Antibody recognition of a DUF2283 domain-containing protein from Pseudomonadota

Target sequence: MKTTYYPEDDILEIHLNDKPVAREVSYGWNLNVSYAADGGIREIVILEARESGLYPIATATERQAA

Starting antibody Fv, with VH and VL each numbered sequentially: VH: QVQLQESGPGLVKPSETLSLTCAVSGHSSSSVSLLGWIRQPPGRGLEWIGSILYGRISNTNPSLKSRATISVDTSKNQFSLKLNSVTAADTAVYYCARFEIGKKALAYWGQGTLVTVSS VL: DIQLTQSPSFLSASVGDRVTIICRASQGKNLPLAWYQQKPGKAPKLLIYADTNLQSGVPSRFSGSGSGTEFTLTISSLQPEDFATYYCQQHGLLTSTFGQGTKVEIK

Co-folded model of the target and the binder:
């Protein structure tokens, strides 16, 4: 998985794999999801990523109590 | 500024493929390219055909039942439409246009080219 | 799948009239709406973007309003150059829908 941020345009790309794209689905005016033939997500593109609070990406791993 | 110009044959026979190109010139302040094809049958309204982002992520109007293919040749700054298996219903003025991200609207339009589908 | 319906489809008016055109969306998807003017033999020209914003070079007699499922284009005092067809449009990232148009003619 690879993420690429384009600061000039405020665009975030999230590449999950290199499988051939079978379908494109847009959500709202600024989000597109590319799907592979097996139904898995291939790529996500987000416009206005920082303005929408989706960039920068912060990650955390929740720890389970023993 | 950004300038767009459509070109291609003005007459296409039924069942053949309609092929158009759009020359994109001028400078944009944005590196993002979101281009679209729109058509207008004589005396009728505007119909979106398809759009392409970055020259690679594309979608087309489901009403065209996958007959439309759009692409970009980045080496020539050319934006293309192919529409398969045309009928008289595909007679229209065809426009290319560029979406301006900051306005969320089609701010730049070509002048349009009439394509007639006739025997 | 969003459908945009304009009211009226045809409008006959005199110079100086206040003109109101309504665009209704079949679903409230919170997508930005634009208005375009088109004269015969010419490409559409952007008038209003993101619901209410006036495009550079467009006269201030044009205004846009509305949200959700109902949007309005208003021409406060119609001028001879305003006789044209007007279209509303909503754009998702890789989807677009146009209204059927409203033709404004001289009375």

The structures and effects described here come from a structural model and are plausible predictions that no experiment has verified.

1. The first round edits VL leucine 31 to methionine in CDR-L1, where the leucine rests against Gly28 and Trp29 in a target loop. Predicted binding is essentially unchanged, so the starting design remains the running best. Methionine reaches the same residues, which suggests that either flexible, nonpolar side chain can cover this spot.

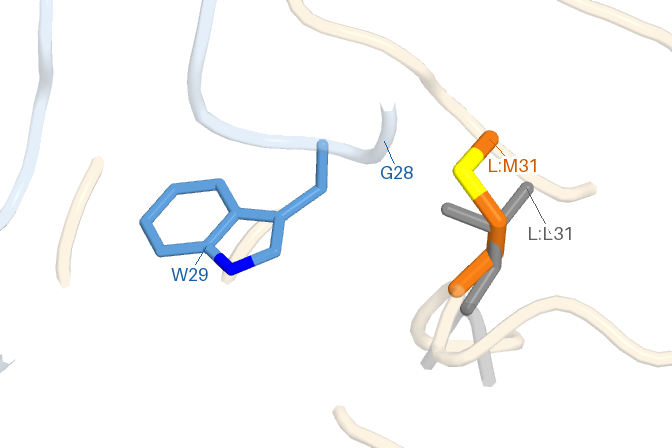
VL leucine 31 to methionine beside target Gly28 and Trp29, with the old side chain gray, the new one orange and target residues blue. These views use one predicted model apiece and draw its polar contacts as dashes; only those that persist from model to model count as bonds in the text.

2. VL leucine 93, in CDR-L3, is changed to tyrosine. The leucine forms backbone-to-backbone hydrogen bonds with target Gly28 and Trp29 and lies against Asn30, Leu31, Asn32 and Leu47. Predicted binding stays about the same, and leucine is retained. Tyrosine keeps the bond to Trp29 and meets Asn32, Val45 and Leu47, so the site appears to have room for a ring, with new contacts offsetting lost ones.

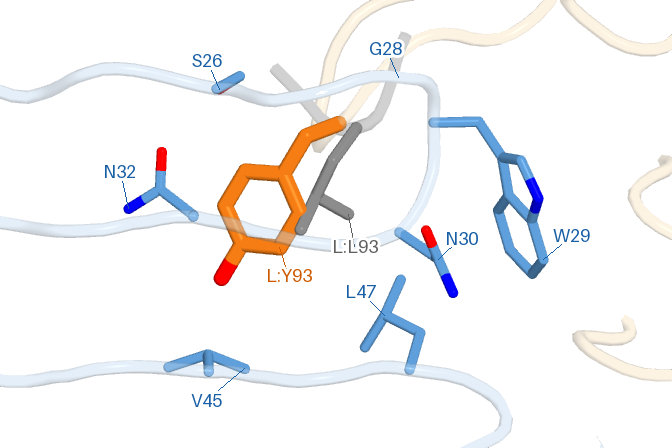
VL leucine 93 to tyrosine, with target Trp29, Asn32, Val45 and Leu47.

3. In CDR-H2, VH arginine 56, which forms salt bridges with target Glu13 and Glu43, becomes lysine. The edit leaves predicted binding about unchanged and is not kept. Lysine instead hydrogen-bonds to target Tyr6, while VH Ile57 gains contact with target Asn32. These salt bridges seem to be replaceable, perhaps because exposed charges are already well satisfied by water.

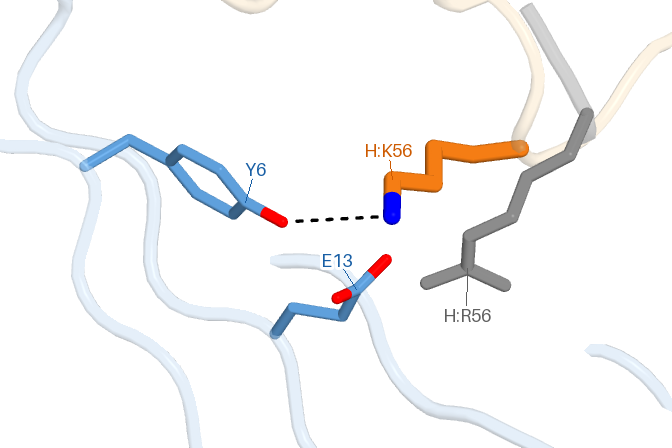
VH arginine 56 to lysine near target Tyr6 and Glu13, with the old binder laid onto the new pose.

4. This round takes VL leucine 94 to tyrosine. The CDR-L3 leucine touches target Asn32, and its backbone hydrogen-bonds to Ser26. Predicted binding is reduced, and the edit is dropped. The model cannot place the variant with confidence, so its contacts are unknown. A rigid ring may fit poorly where leucine lies against these target strands.

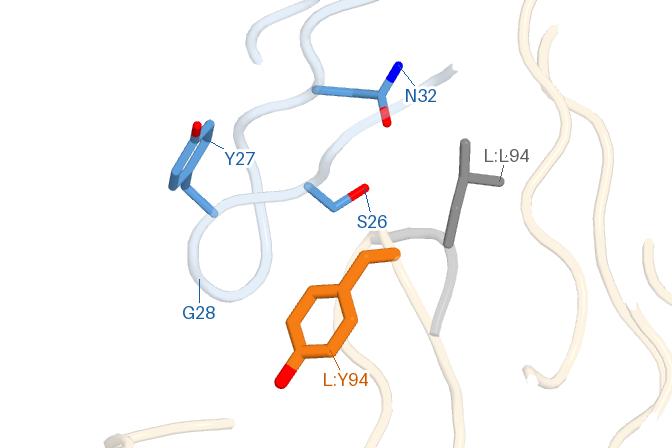
VL leucine 94 to tyrosine, with target Ser26, Tyr27, Gly28 and Asn32.

5. VL leucine 93, which holds the target's Gly28 to Asn32 segment and touches Leu47, is changed to lysine. The result is reduced predicted binding, and leucine stays. No reliable binding geometry emerges. Since tyrosine is tolerated here, length is an unlikely culprit, and the cost may lie in bringing a charge against a partly nonpolar surface.

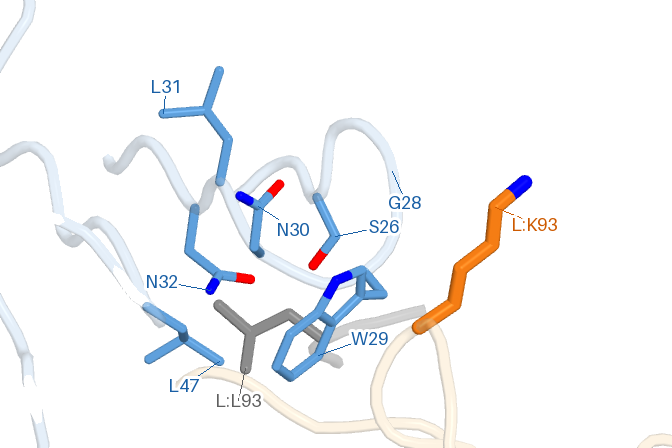
VL leucine 93 to lysine, with target Gly28 to Asn32 and Leu47.

6. VH serine 30 to threonine is combined with VL leucine 93 to valine. The CDR-H1 serine hydrogen-bonds to target Asp9, and the leucine sits along the Trp29 loop. Predicted binding is little changed, and neither edit is adopted. Threonine makes no lasting contact, whereas valine preserves the leucine's side-chain contacts and the backbone bond to Trp29. A smaller nonpolar residue seems acceptable at VL 93, although the pairing could hide opposing effects.

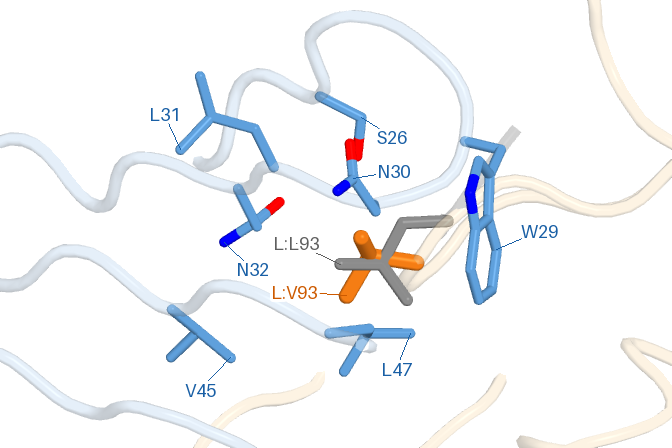
VL leucine 93 to valine, with target Trp29, Asn30, Leu31, Asn32 and Leu47.

7. VH serine 31 becomes alanine in CDR-H1, where the serine hydrogen-bonds to target Asp9 through both side chain and backbone. Predicted binding is again about unchanged, and the running best stands. Alanine only grazes target Glu8 and Asp9. Losing the bonds at so little cost suggests that they add little to what water offers this acidic loop.

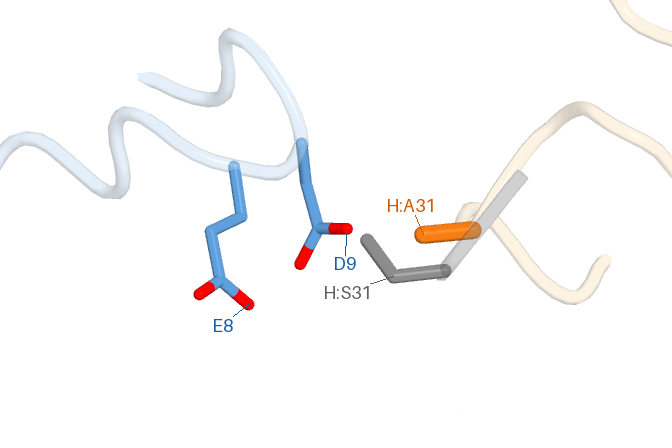
VH serine 31 to alanine near target Glu8 and Asp9, with the old binder laid onto the new pose.

8. VL histidine 91, a CDR-L3 residue that only brushes target Trp29, is changed to glutamine. Predicted binding is improved, and the variant becomes the running best. Glutamine is just as peripheral, so its own contacts do not explain the gain. Elsewhere, VH Ile57, Phe99 and Ile101 newly meet target Asn32, Trp29 and Glu48, respectively, while the salt bridges from VH Arg56 to Glu43 and VH Lys104 to Glu48 lapse. The edit may act indirectly, by altering how the antibody loops settle.

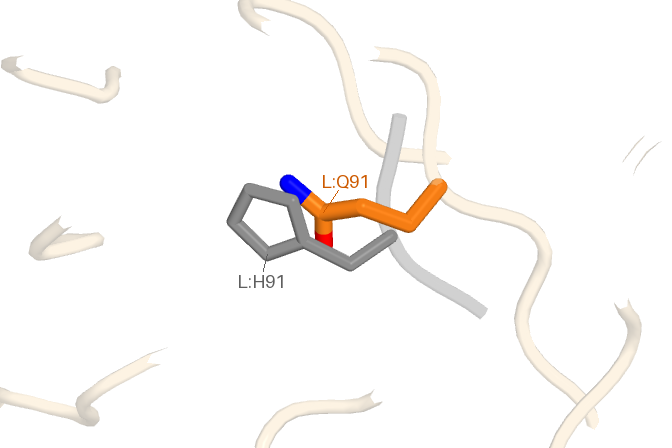
VL histidine 91 to glutamine, with no target residue close enough to be drawn.

9. The edit here is VH leucine 53 to proline, at a CDR-H2 position that leans on target Leu47. Predicted binding is sharply reduced, and the edit is discarded. The model finds no dependable arrangement for the complex. Removing a leucine-to-leucine contact is a likely cost, and proline's constrained backbone may also distort the loop.

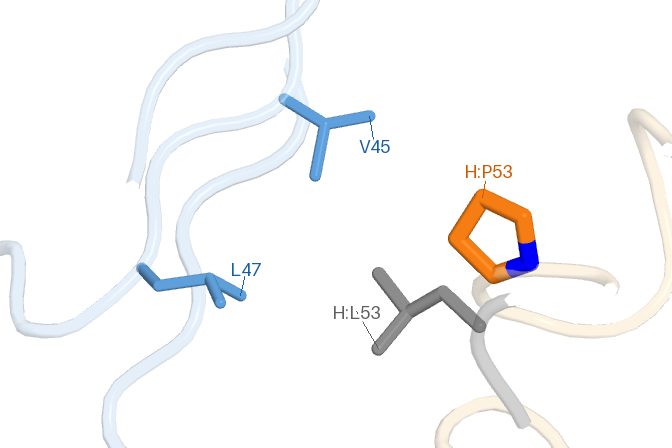
VH leucine 53 to proline, with target Val45 and Leu47.

10. VH tyrosine 54 to leucine accompanies VL glycine 92 to leucine. In the running best, the CDR-H2 tyrosine has no consistent target contact, and the CDR-L3 glycine just skims target Ser26, Gly28 and Trp29. Together they improve predicted binding, and both are carried forward. VH Leu54 settles against target Tyr6 and Ile11, VL Leu92 covers Ser26 and Gly28, and VH Leu53 reaches Val45. Both leucines plausibly bury surface that was poorly covered, but neither can be credited alone.

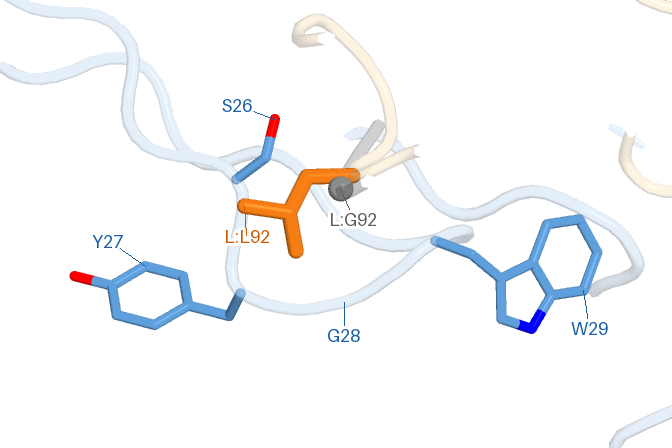
VL glycine 92 to leucine, with target Ser26, Tyr27, Gly28 and Trp29.

11. VH leucine 34 to asparagine is tested with VH leucine 54 to glycine. The first, in CDR-H1, has only a glancing contact with target Leu47, while the second covers Tyr6 and Ile11. Predicted binding is greatly reduced, so both leucines stay. The variant's placement is uncertain. Glycine has no side chain to cover the nonpolar patch, and asparagine could disturb the antibody's own packing, so either may be responsible.

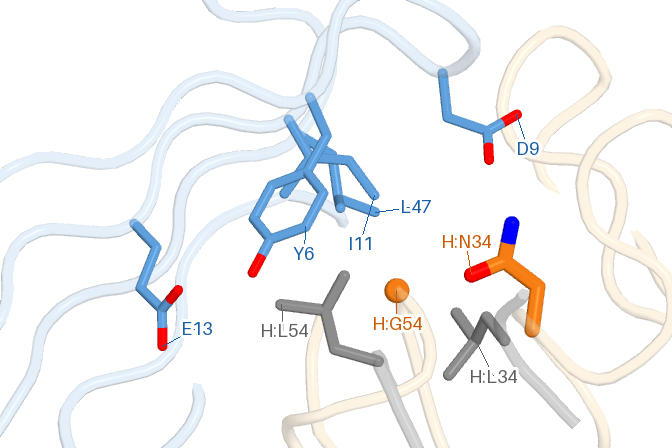
VH leucine 54 to glycine and VH leucine 34 to asparagine near target Tyr6, Ile11 and Leu47, with the variant laid onto the earlier design's pose.

12. This round pairs VH isoleucine 101 to threonine with VL leucine 93 to serine. The CDR-H3 isoleucine touches target Asp9, Ile11, Trp29, Leu47 and Glu48. The leucine contacts Trp29 through Asn32 and Leu47, and bonds to the Gly28 backbone. A large reduction in predicted binding follows, and both edits are dropped. Threonine hydrogen-bonds to the Asp9 backbone, while serine touches Ser26 and pairs its backbone with Trp29. Neither reaches Leu47, suggesting that polar bonds cannot replace the lost nonpolar burial, though each edit's share is unknown.

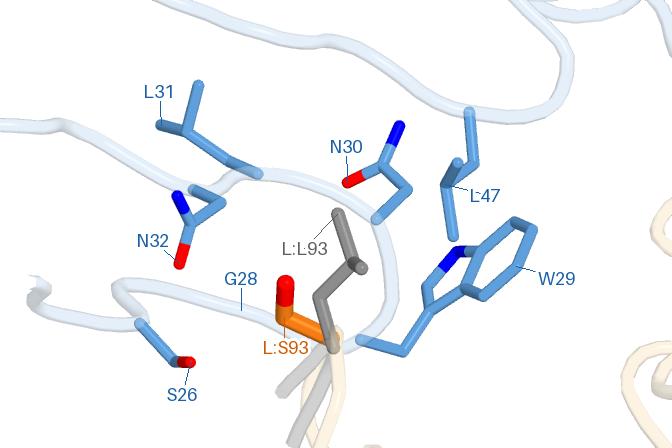
VL leucine 93 to serine, with target Ser26, Trp29, Asn32 and Leu47.

13. VH leucine 54 becomes isoleucine, and VL leucine 94 becomes arginine. The former sits on target Tyr6 and Ile11, and the latter touches Glu24 and Asn32 and bonds through its backbone to Ser26. Predicted binding is much reduced, leaving the running best in place. The model settles on no trustworthy complex. Arginine may fit VL 94 poorly despite the nearby glutamate, or isoleucine's branching close to the backbone may not suit VH 54.

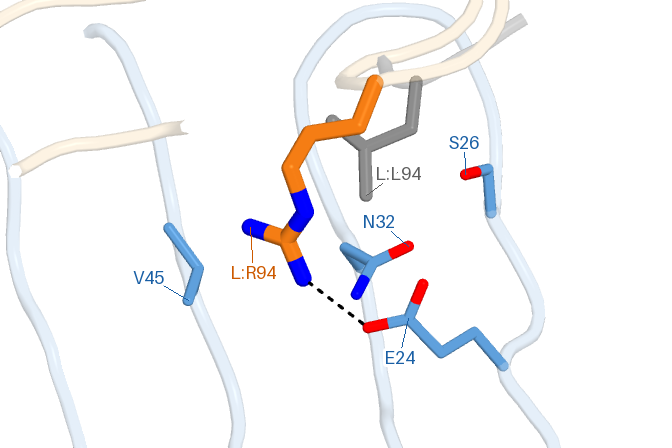
VL leucine 94 to arginine, with target Glu24, Ser26, Asn32 and Val45.

14. VL leucine 94 to proline alters the same contacts with target Glu24, Ser26 and Asn32. Predicted binding is reduced, and leucine is kept. Proline touches only Ser26 and lacks the backbone hydrogen bond, while VL Leu92 loses Ser26 and VL Leu31 loses Gly28. Alongside the tyrosine and arginine variants, this suggests that the site favors leucine's particular shape and backbone geometry.

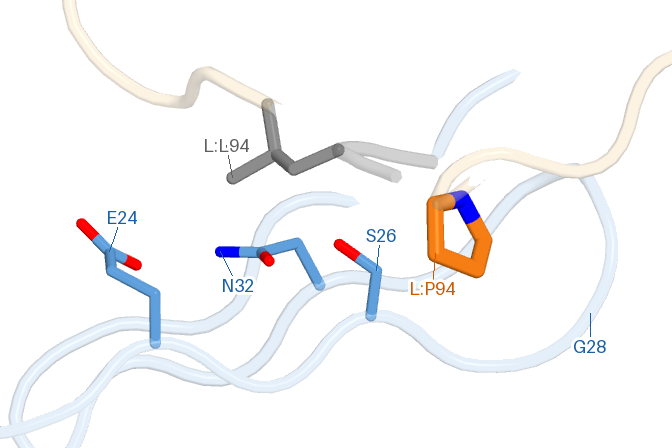
VL leucine 94 to proline, with target Glu24, Ser26, Gly28 and Asn32.

15. VH isoleucine 57 to asparagine is combined with VH lysine 104 to tyrosine. The CDR-H2 isoleucine touches target Val45. The CDR-H3 lysine lies along Trp29 and, in the running best, again forms a salt bridge with Glu48. The pair reduces predicted binding and is set aside. Asparagine hydrogen-bonds to target Glu24, Ser34 and Glu43, and tyrosine contacts Trp29 and hydrogen-bonds to Glu48, but VH Phe99 loses Trp29. The added bonds apparently fail to repay the lost nonpolar contacts and charge pairing, with neither edit isolated as the cause.

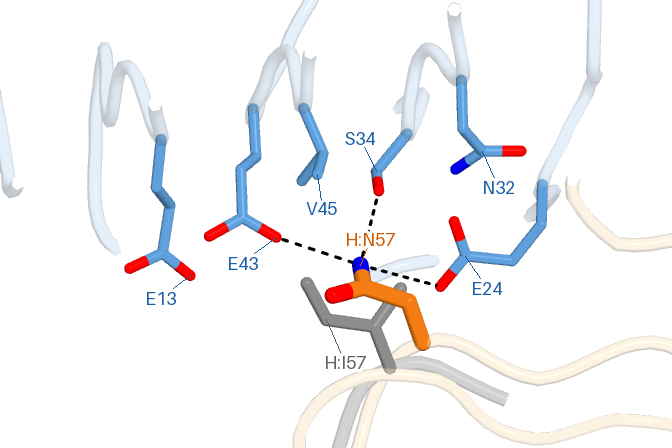
VH isoleucine 57 to asparagine, with target Glu24, Ser34, Glu43 and Val45.

16. VL leucine 93 is changed to phenylalanine. The leucine bonds to the target's Gly28 backbone and touches Trp29 through Asn32 as well as Leu47. Predicted binding is improved, giving a new running best. Phenylalanine pairs its backbone with Trp29 and lays its ring against Asn32, Val45 and Leu47. VH Arg98 also gains a salt bridge with target Asp9, and VL Gln91 closes on Trp29. The ring probably suits this largely nonpolar strand surface. Tyrosine makes the same contacts without a gain in round 2, which could reflect either its hydroxyl or the edits adopted since.

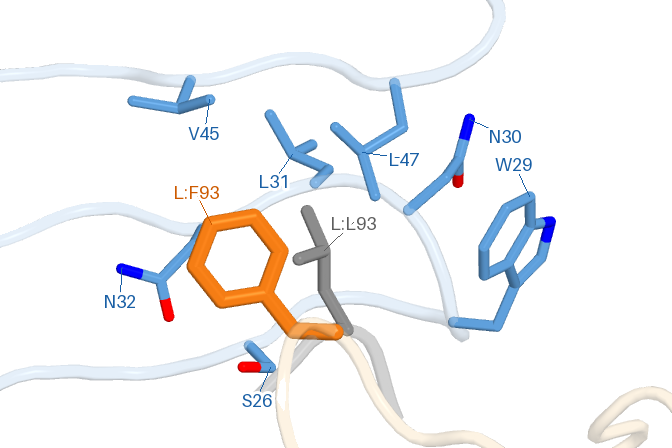
VL leucine 93 to phenylalanine, with target Trp29, Asn32, Val45 and Leu47.

17. VH leucine 53, still resting on target Leu47, becomes arginine. Predicted binding is strongly reduced, and the edit is not kept. Arginine forms salt bridges with target Glu13 and Glu43 and touches Val45, but no longer covers Leu47. As with proline, losing the leucine contact appears costly, and the new charge may add little because VH Arg56 already serves those glutamates in the running best.

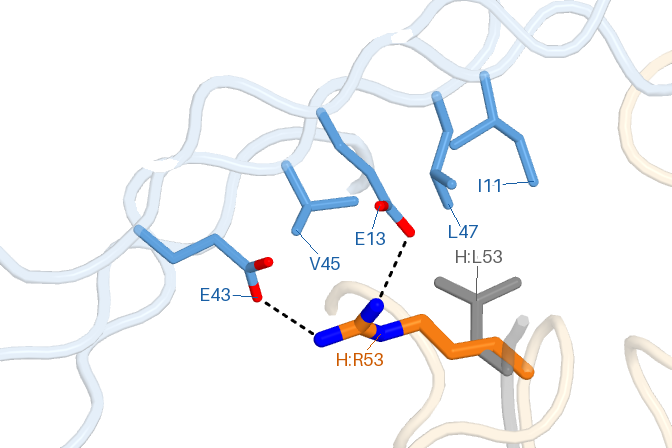
VH leucine 53 to arginine, with target Glu13, Glu43, Val45 and Leu47.

The best design overall comes from round 16. It carries VH tyrosine 54 to leucine, VL histidine 91 to glutamine, VL glycine 92 to leucine and VL leucine 93 to phenylalanine. Its predicted binding is greatly improved over the start, and its interface is modelled with confidence.

Final design: VH: QVQLQESGPGLVKPSETLSLTCAVSGHSSSSVSLLGWIRQPPGRGLEWIGSILLGRISNTNPSLKSRATISVDTSKNQFSLKLNSVTAADTAVYYCARFEIGKKALAYWGQGTLVTVSS VL: DIQLTQSPSFLSASVGDRVTIICRASQGKNLPLAWYQQKPGKAPKLLIYADTNLQSGVPSRFSGSGSGTEFTLTISSLQPEDFATYYCQQQLFLTSTFGQGTKVEIK

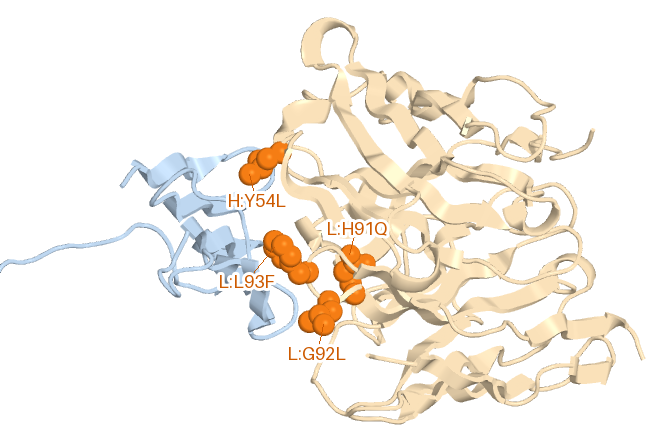
The whole final complex, with the target pale blue, the binder pale orange and side chains that differ from the start as orange spheres.

The predictions favor a binder that covers the nonpolar surface of the target's strands. Leucine at VH 53, isoleucine at VH 101 and phenylalanine at VL 93 converge on target Leu47, with the phenylalanine also reaching Val45, and leucine at VH 54 covers Tyr6 and Ile11. Target Trp29 is a second focus, surrounded by VH Phe99 and Lys104 and VL Leu31, Pro32 and Gln91, and held by the backbone of VL 93. Leucines at VL 92 and 94 suit the neighboring surface around target Ser26.

Positive charges at VH 56, 98 and 104 complement target Glu13 and Glu43, Asp9, and Glu48, respectively, though the polar contacts of VH 31 and 56 appear replaceable. The predictions disfavor proline or arginine at VH 53, lysine at VL 93, and tyrosine or proline at VL 94. More broadly, they argue against giving up a well-placed nonpolar side chain for extra hydrogen bonds or salt bridges.